# Designing a Minibinder for a YcgN Family Protein

A tyrosine, with its flat ring and hydrogen-bonding hydroxyl, stands out among the loops of our target, the YcgN family cysteine cluster protein from Pseudidiomarina aestuarii. We begin with a 78-residue minibinder and try swaps on the best design so far, called the incumbent. However plausible they look, all structures and binding effects here are computed, not measured.

Target sequence: MSDAEWESLCDGCGKCCLHKLIDDDDPDETVHYTDVACQLLNTETARCSQYAIRKSLVPDCVVIHRDNVHELTYMPHSCAYRRLAEGRGLAPWHPLRNQGSQRAMIAAGISAVSRVISEQHTNEDLELRIVTWPLYDSE

Starting binder: QHEPLSFSKRRIAKVERRADAVEDLGGEEVAARLRRLLRRLKEAGNVEEKVEIFREAQDIVRYFFENILGIDFDEYFQ

Predicted starting complex, target first:
Amino acid sequence: MSDAEWESLCDGCGKCCLHKLIDDDDPDETVHYTDVACQLLNTETARCSQYAIRKSLVPDCVVIHRDNVHELTYMPHSCAYRRLAEGRGLAPWHPLRNQGSQRAMIAAGISAVSRVISEQHTNEDLELRIVTWPLYDSE
Amino acid sequence: QHEPLSFSKRRIAKVERRADAVEDLGGEEVAARLRRLLRRLKEAGNVEEKVEIFREAQDIVRYFFENILGIDFDEYFQ
Repeated sequence: MSDAEWESLCDGCGKCCLHKLIDDDDPDETVHYTDVACQLLNTETARCSQYAIRKSLVPDCVVIHRDNVHELTYMPHSCAYRRLAEGRGLAPWHPLRNQGSQRAMIAAGISAVSRVISEQHTNEDLELRIVTWPLYDSE
Repeated sequence: QHEPLSFSKRRIAKVERRADAVEDLGGEEVAARLRRLLRRLKEAGNVEEKVEIFREAQDIVRYFFENILGIDFDEYFQ
């Protein structure tokens, strides 16, 4: 699979750029999503505003790669890369199955579009902004 | 993509810092109450309980800052 094909698998939902919490005391390591997004995420499009240089601007950003995708246990269940790693096909709402459009994904309740606040626009503690909708997977 | 942050360590550090600030500003009894909540936070057995304790601690600090001292909580701790 070419690098371009790999990148095209991203559904653009924006969930992986949300800040997440794990309880150190939880042996299951359950991931708790917040609705607080990375400073680089455009909250109206759910796209990274500086994708090419994101690691330079946000060193903690993890690049999803063929070699690490199986190790990223905190990825959303709906994420195309996680579905691929688990042997699942592309979801019916995926842009590649919808002529490049995200409309089906948004209608299915998968996308972060307009559902999140940038970390630059809130001082509220992450622990108090835990939400459950990012856990949703249509299947 | 961002790796998850540690839930318990973040809360413990925040409550400790806030208890110290309250004490420094003359709220000795409030600070003592916060430190009792901190002990409960360290002993809590699940996330829901930990969030509830942390929220109670924040409400106490917010009330002290905003209603007793007249200081904006969010601005002070930003």

## Step 1: Position 1

We put asparagine in place of Gln1, at the tip of the binder's opening loop. The starting design cannot be placed reliably on the target, so glutamine has no known partners.

This variant is predicted to be a stronger binder, and becomes the incumbent. Asn1 rests against the target's Cys16, Val62 and Tyr74, pairs backbones with Val62, and hydrogen-bonds to Tyr74 and the Val62 backbone. The shorter side chain probably holds its amide at a suitable distance for these bonds.

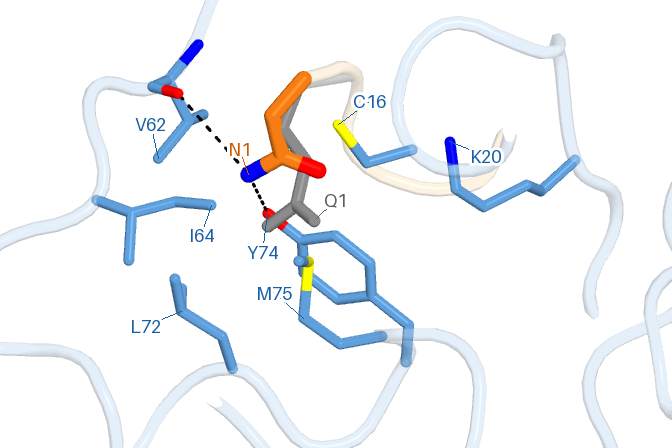
Asparagine in place of Gln1 near target Cys16, Val62 and Tyr74, with the old side chain gray, the new one orange and target residues blue. Dashes in these pictures mark polar contacts in a single prediction; the discussion ignores those that don't recur across predictions.

## Step 2: Positions 2 and 55

Next come glutamine in place of His2 and methionine in place of Arg55. His2 touches the target's His19 and Cys38, and its backbone bonds to Cys16 and Lys20. Arg55, in the binder's third helix, leans on target Leu128.

The predicted takeaway is that binding deteriorates, so the incumbent stays. No dependable pose emerges, and either swap could be responsible.

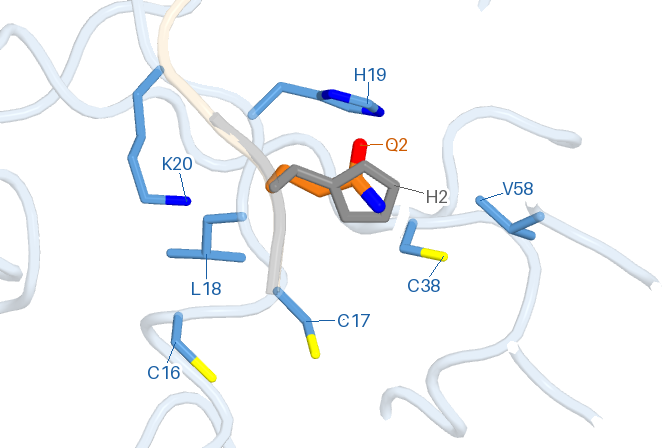
Glutamine in place of His2, near target Cys16, His19 and Cys38.

## Step 3: Positions 3 and 5

We try proline in place of Glu3, which lies against the target's Val62 and Tyr74, and glutamine in place of Leu5, whose backbone pairs with target Lys20 and Ile22.

Once these swaps are made, the modelled interaction is preserved, and neither is kept. Both new residues retain the old contacts. Position 3 seems not to need its charge, and backbone bonds like those at position 5 can survive a change of side chain.

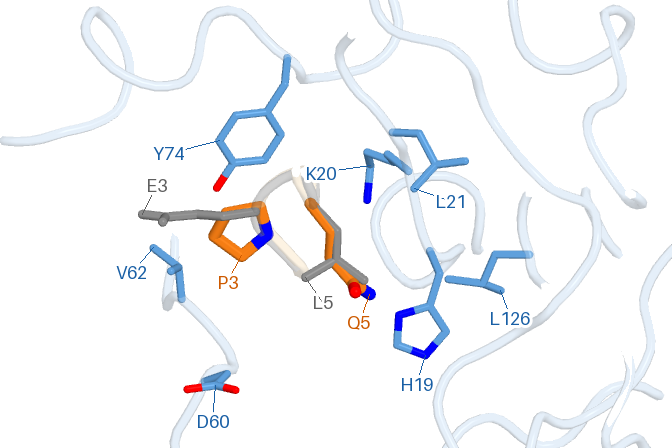
Proline in place of Glu3 and glutamine in place of Leu5, near target Lys20, Val62 and Tyr74.

## Step 4: Positions 7 and 54

Here we have valine in place of Phe7 and lysine in place of Phe54. Phe7, in the first helix, contacts the target's Leu21, Asp23, Glu127 and Ile130 and pairs backbones with Ile22. Phe54, in the third, covers target Asp125, Glu127 and Leu128.

The expected affinity trails the incumbent's, and both phenylalanines stay. The variant has no reliable placement. Losing both rings may remove too much nonpolar surface, although their shares cannot be separated.

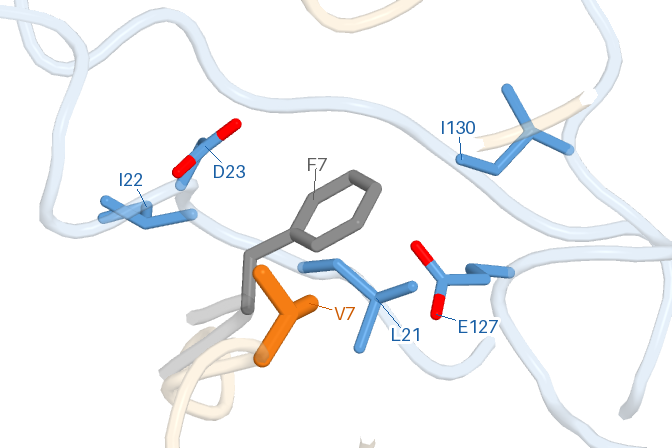
Valine in place of Phe7, near target Leu21, Asp23 and Ile130.

## Step 5: Position 5

Now take methionine in place of Leu5, which meets the target's Lys20 and Ile22 through its backbone.

The variant is predicted to bind about equally, so leucine remains. Met5 keeps the pairing and reaches target Leu21, while binder Phe7 loses touch with Ile130. An added contact need not bring a net gain.

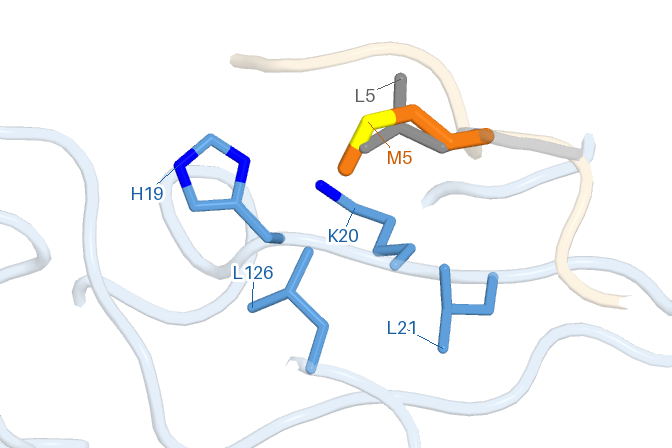
Methionine in place of Leu5, near target Lys20 and Leu21.

## Step 6: Positions 7 and 9

We put tyrosine in place of Phe7, beside the target's Leu21, Asp23, Glu127 and Ile130, and arginine in place of Lys9, a helix residue that only grazes target Asp24.

This variant is computed to be a weaker binder and is dropped. Its pose is uncertain. The added hydroxyl may fit poorly among nonpolar and acidic neighbours, but the arginine cannot be ruled out.

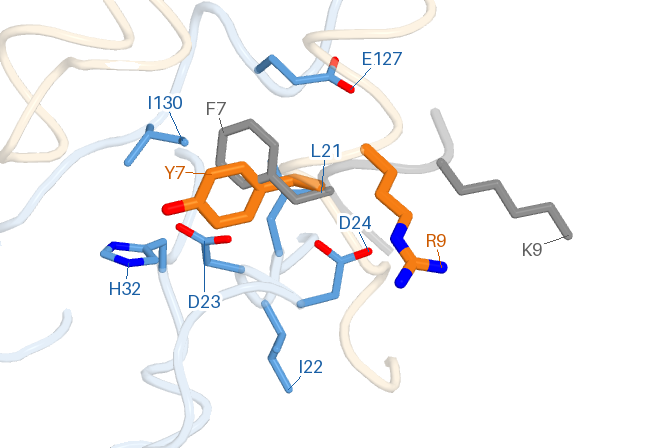
Tyrosine in place of Phe7 and arginine in place of Lys9, near target Leu21, Asp23 and Asp24.

## Step 7: Positions 3 and 6

Consider histidine in place of Glu3, which touches the target's Val62 and Tyr74, with alanine in place of Ser6, a loop residue hydrogen-bonded to target Asp24.

In the prediction, binding holds steady, and the incumbent stands. His3 adds a hydrogen bond to Tyr74, while Ala6 merely touches Asp24. Binder Ser8 gains a backbone bond to Asp24, and Asn1 loses one of its bonds to Val62. These changes may roughly cancel.

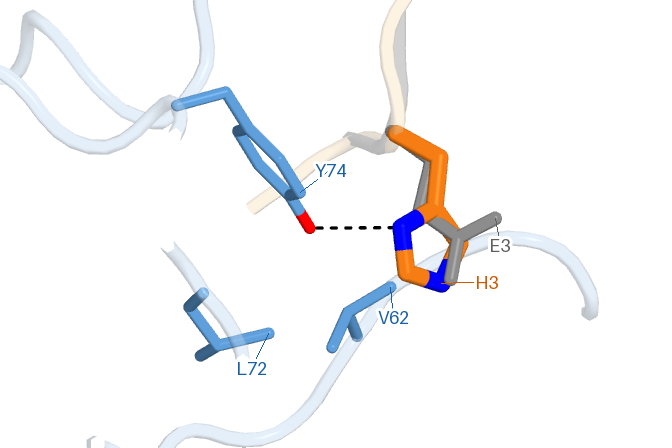
Histidine in place of Glu3, near target Val62 and Tyr74.

## Step 8: Position 5

The swap is isoleucine in place of Leu5, the backbone partner of the target's Lys20 and Ile22.

With it made, the computed interaction stays as it was, and we keep leucine. Ile5 holds the pairing and touches target Leu21, which binder Pro4 relinquishes. Even branching close to the backbone appears to be tolerated here.

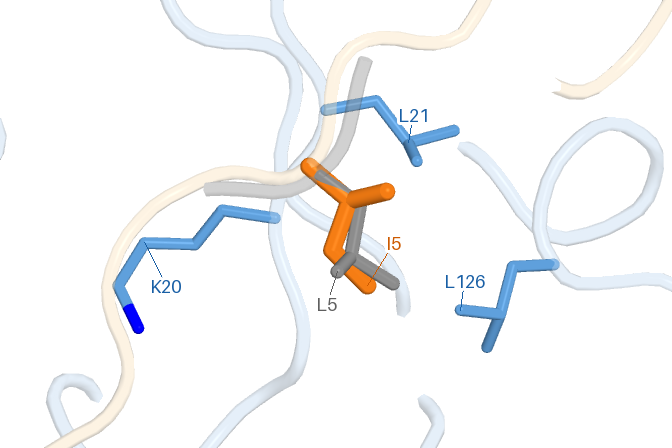
Isoleucine in place of Leu5, near target Lys20 and Leu21.

## Step 9: Positions 51 and 78

We try tryptophan in place of Val51, a third-helix residue that brushes the target's Glu127, Leu128 and Ile130, and histidine in place of Gln78, which has no lasting target contact.

The predicted affinity falls short of the incumbent's, and both swaps are discarded. No trustworthy pose is found. Crowding by the bulky tryptophan is a plausible cause, though it is not tested alone.

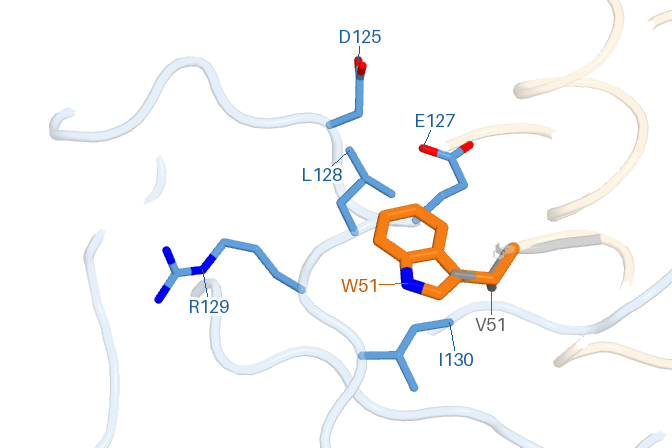
Tryptophan in place of Val51, laid onto the incumbent's pose near target Glu127, Leu128 and Ile130.

## Step 10: Positions 1 and 5

Take aspartate in place of Asn1, which hydrogen-bonds to the target's Val62 and Tyr74, and methionine in place of Leu5, which pairs with target Lys20 and Ile22.

The variant is expected to bind worse, and we set it aside. It cannot be positioned with confidence. Since methionine alone is neutral in step 5, aspartate is the likely cause. It matches asparagine in shape but carries a negative charge and lacks the amide's hydrogen-bond donor.

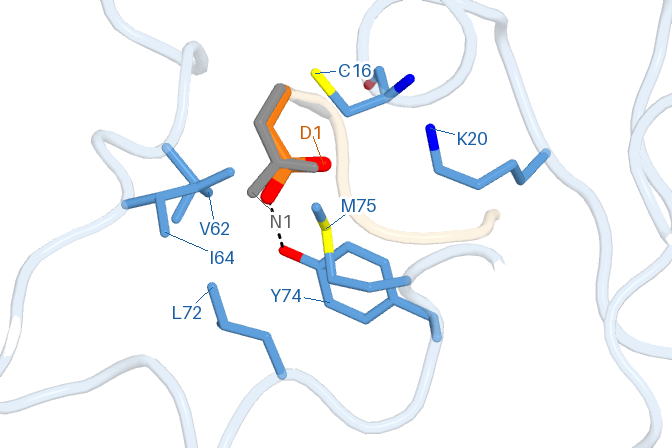
Aspartate in place of Asn1, near target Cys16, Val62 and Tyr74.

## Step 11: Position 2

We put methionine in place of His2, which rests on the target's His19 and Cys38 and makes backbone bonds to Cys16 and Lys20.

This variant is no different in predicted binding, so histidine stays. Met2 keeps the backbone bonds and Cys38, exchanging His19 for target Cys17, Leu18 and Val58. A flexible nonpolar chain apparently serves about as well as the ring.

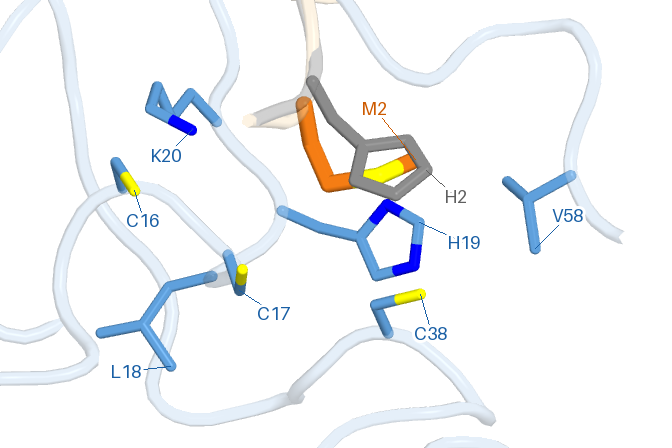
Methionine in place of His2, near target Cys17, Leu18, Cys38 and Val58.

## Step 12: Positions 4 and 14

Next are histidine in place of Pro4 and proline in place of Lys14. Pro4 nestles among the target's Lys20, Leu21, Ile22 and Tyr74. Lys14, within the first helix, forms salt bridges with target Asp125 and Glu127.

Here the takeaway is that modelled binding deteriorates sharply, and the incumbent remains. No credible pose survives. Proline at 14 removes a positive charge and probably disrupts the helix, while histidine at 4 gives up a compact, rigid ring. Either could be costly.

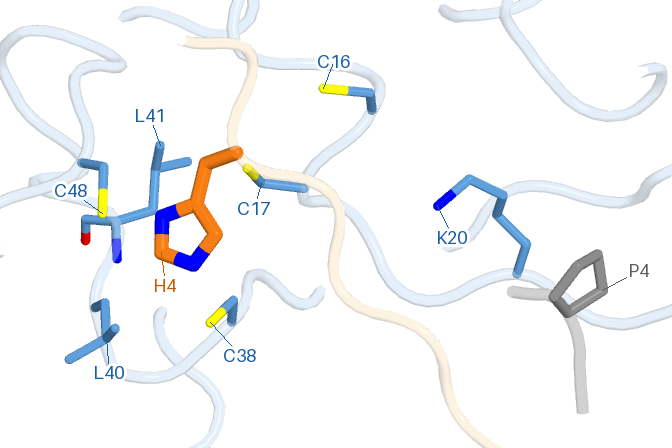
Histidine in place of Pro4, laid onto the incumbent's pose near target Cys16, Cys17, Lys20 and Cys38.

## Step 13: Position 58

We try arginine in place of Gln58, which sits in the third helix and skims the target's Asp125 and Leu128.

Once this swap is made, the predicted interaction is strengthened, giving a new incumbent. Arg58 settles against Leu128, and binder His2 picks up target Cys17. The longer chain probably covers the leucine better. Its charge may also suit this acidic region, although no salt bridge appears.

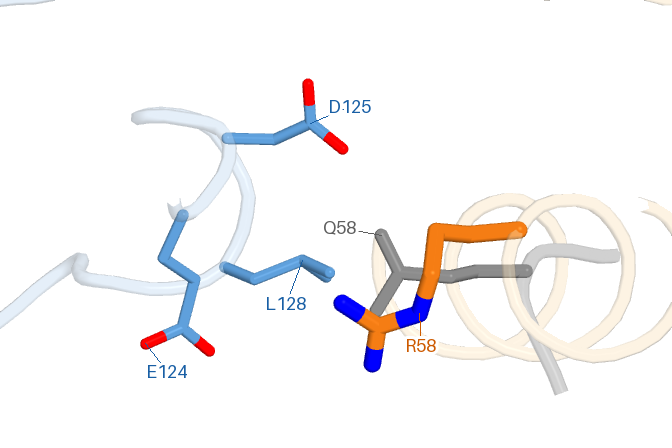
Arginine in place of Gln58, near target Glu124, Asp125 and Leu128.

## Step 14: Positions 5 and 74

Now we have phenylalanine in place of Leu5, paired with the target's Lys20 and Ile22, and asparagine in place of Asp74, which touches target Asn123 from the binder's fourth helix.

The computed affinity about equals the incumbent's, so neither swap is adopted. The old contacts persist, and Phe5 adds target His19, Leu21 and Leu126. Again, more side-chain contact at position 5 brings no evident reward.

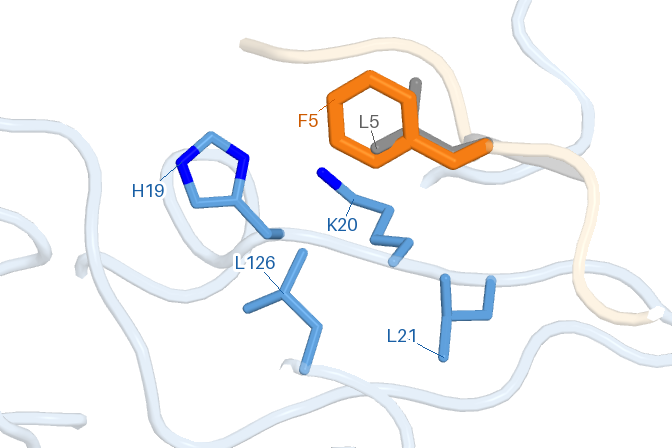
Phenylalanine in place of Leu5, near target His19, Leu21 and Leu126.

## Step 15: Positions 5 and 7

We put methionine in place of Leu5, paired with the target's Lys20 and Ile22, and leucine in place of Phe7, which contacts target Leu21, Asp23, Glu127 and Ile130.

The variant is predicted to bind better, and both swaps enter the incumbent. Met5 adds target His19, while Leu7 keeps all of phenylalanine's partners. Nearby, binder Ser8 moves its hydrogen bond from Asp23 to Asp24. Methionine's earlier neutrality hints that leucine fits more comfortably than the ring, but leucine is not tested alone.

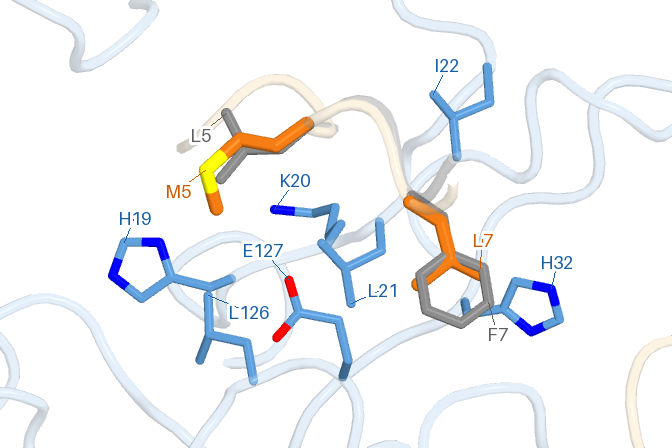
Methionine in place of Leu5 and leucine in place of Phe7, near target His19, Leu21 and Glu127.

## Step 16: Position 3

Consider glycine in place of Glu3, whose side chain lies against the target's Val62 and Tyr74.

This variant is a weaker binder in the model, and glutamate stays. The pose shifts: Gly3 pairs backbones with Val62, while binder Asn1 loses that pairing and its packing against target Cys16 and Val62. Proline and histidine both preserve the packing at position 3, so having some side chain here probably keeps the loop aligned.

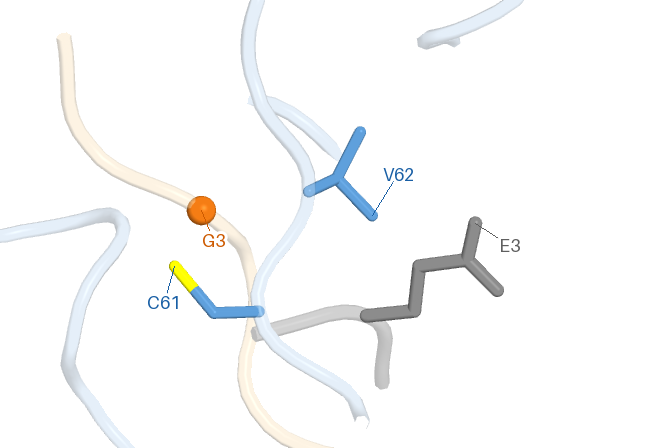
Glycine in place of Glu3 near target Cys61 and Val62, with the old binder laid onto the new pose.

## Step 17: Positions 11 and 62

We try glycine in place of Arg11, which leans on the target's Glu127 from the first helix, and lysine in place of Arg62, a third-helix residue with no persistent target contact.

The takeaway is that predicted binding improves, and both swaps are kept. Gly11 hydrogen-bonds to Glu127 through its backbone, while Lys62 still makes no steady contact. Removing a long side chain may let Glu127 approach the helix, but the swaps are not separated, and contacts elsewhere show both gains and losses.

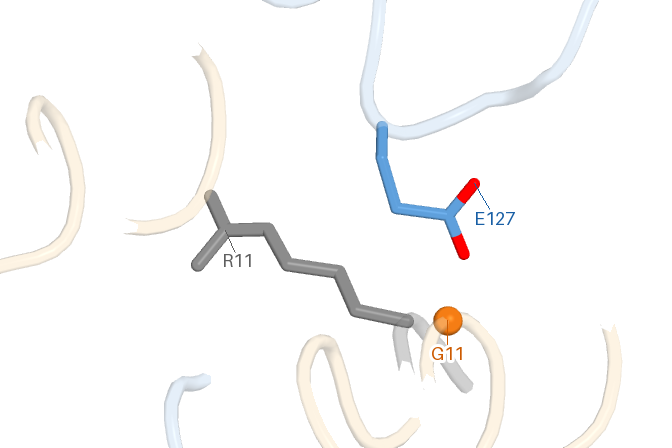
Glycine in place of Arg11, beside target Glu127.

## What the target wants

The overall best design carries Asn1, Met5, Leu7, Gly11, Arg58 and Lys62. It has a confidently modelled interface and is predicted to bind far better than the start.

Final binder: NHEPMSLSKRGIAKVERRADAVEDLGGEEVAARLRRLLRRLKEAGNVEEKVEIFREARDIVKYFFENILGIDFDEYFQ

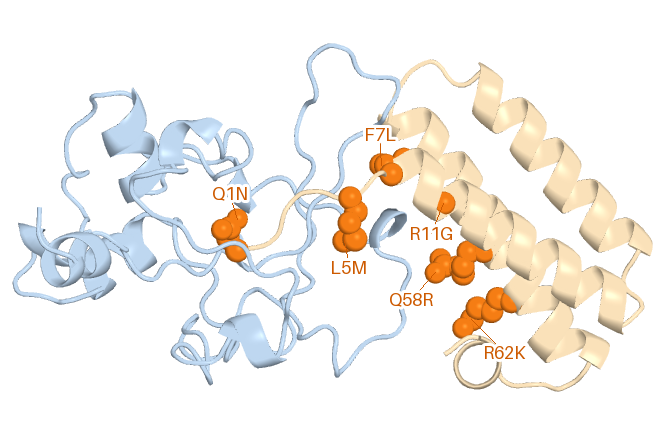
The final complex, with the target pale blue, the binder pale orange and side chains that differ from the start as orange spheres.

The predictions favor an opening loop whose backbone pairs with the target's Val62, Cys16, Lys20 and Ile22. Within that loop, they favor a short, neutral amide at position 1, histidine or methionine at 2, a side chain against target Val62 and Tyr74 at 3, and the original proline at 4. Position 5 accepts varied side chains. At 7, the best design sets a medium-sized nonpolar leucine against target Leu21.

Along the helices, the favored design meets acidic residues with positive charge. Binder Arg10, Lys14 and Arg18 form salt bridges to the target's Asp125 and Glu127 patch, and Lys50 to Asp23 and Asp25. Gly11 offers its backbone to Glu127, Phe54 covers that same residue, and binder Arg55 and Arg58 lie against target Leu128.

The predictions argue against glycine at 3 and, very likely, aspartate at 1. With less certainty, since each comes with a second swap, they also discourage valine or tyrosine at 7, tryptophan at 51, lysine at 54, and especially histidine at 4 together with proline at 14.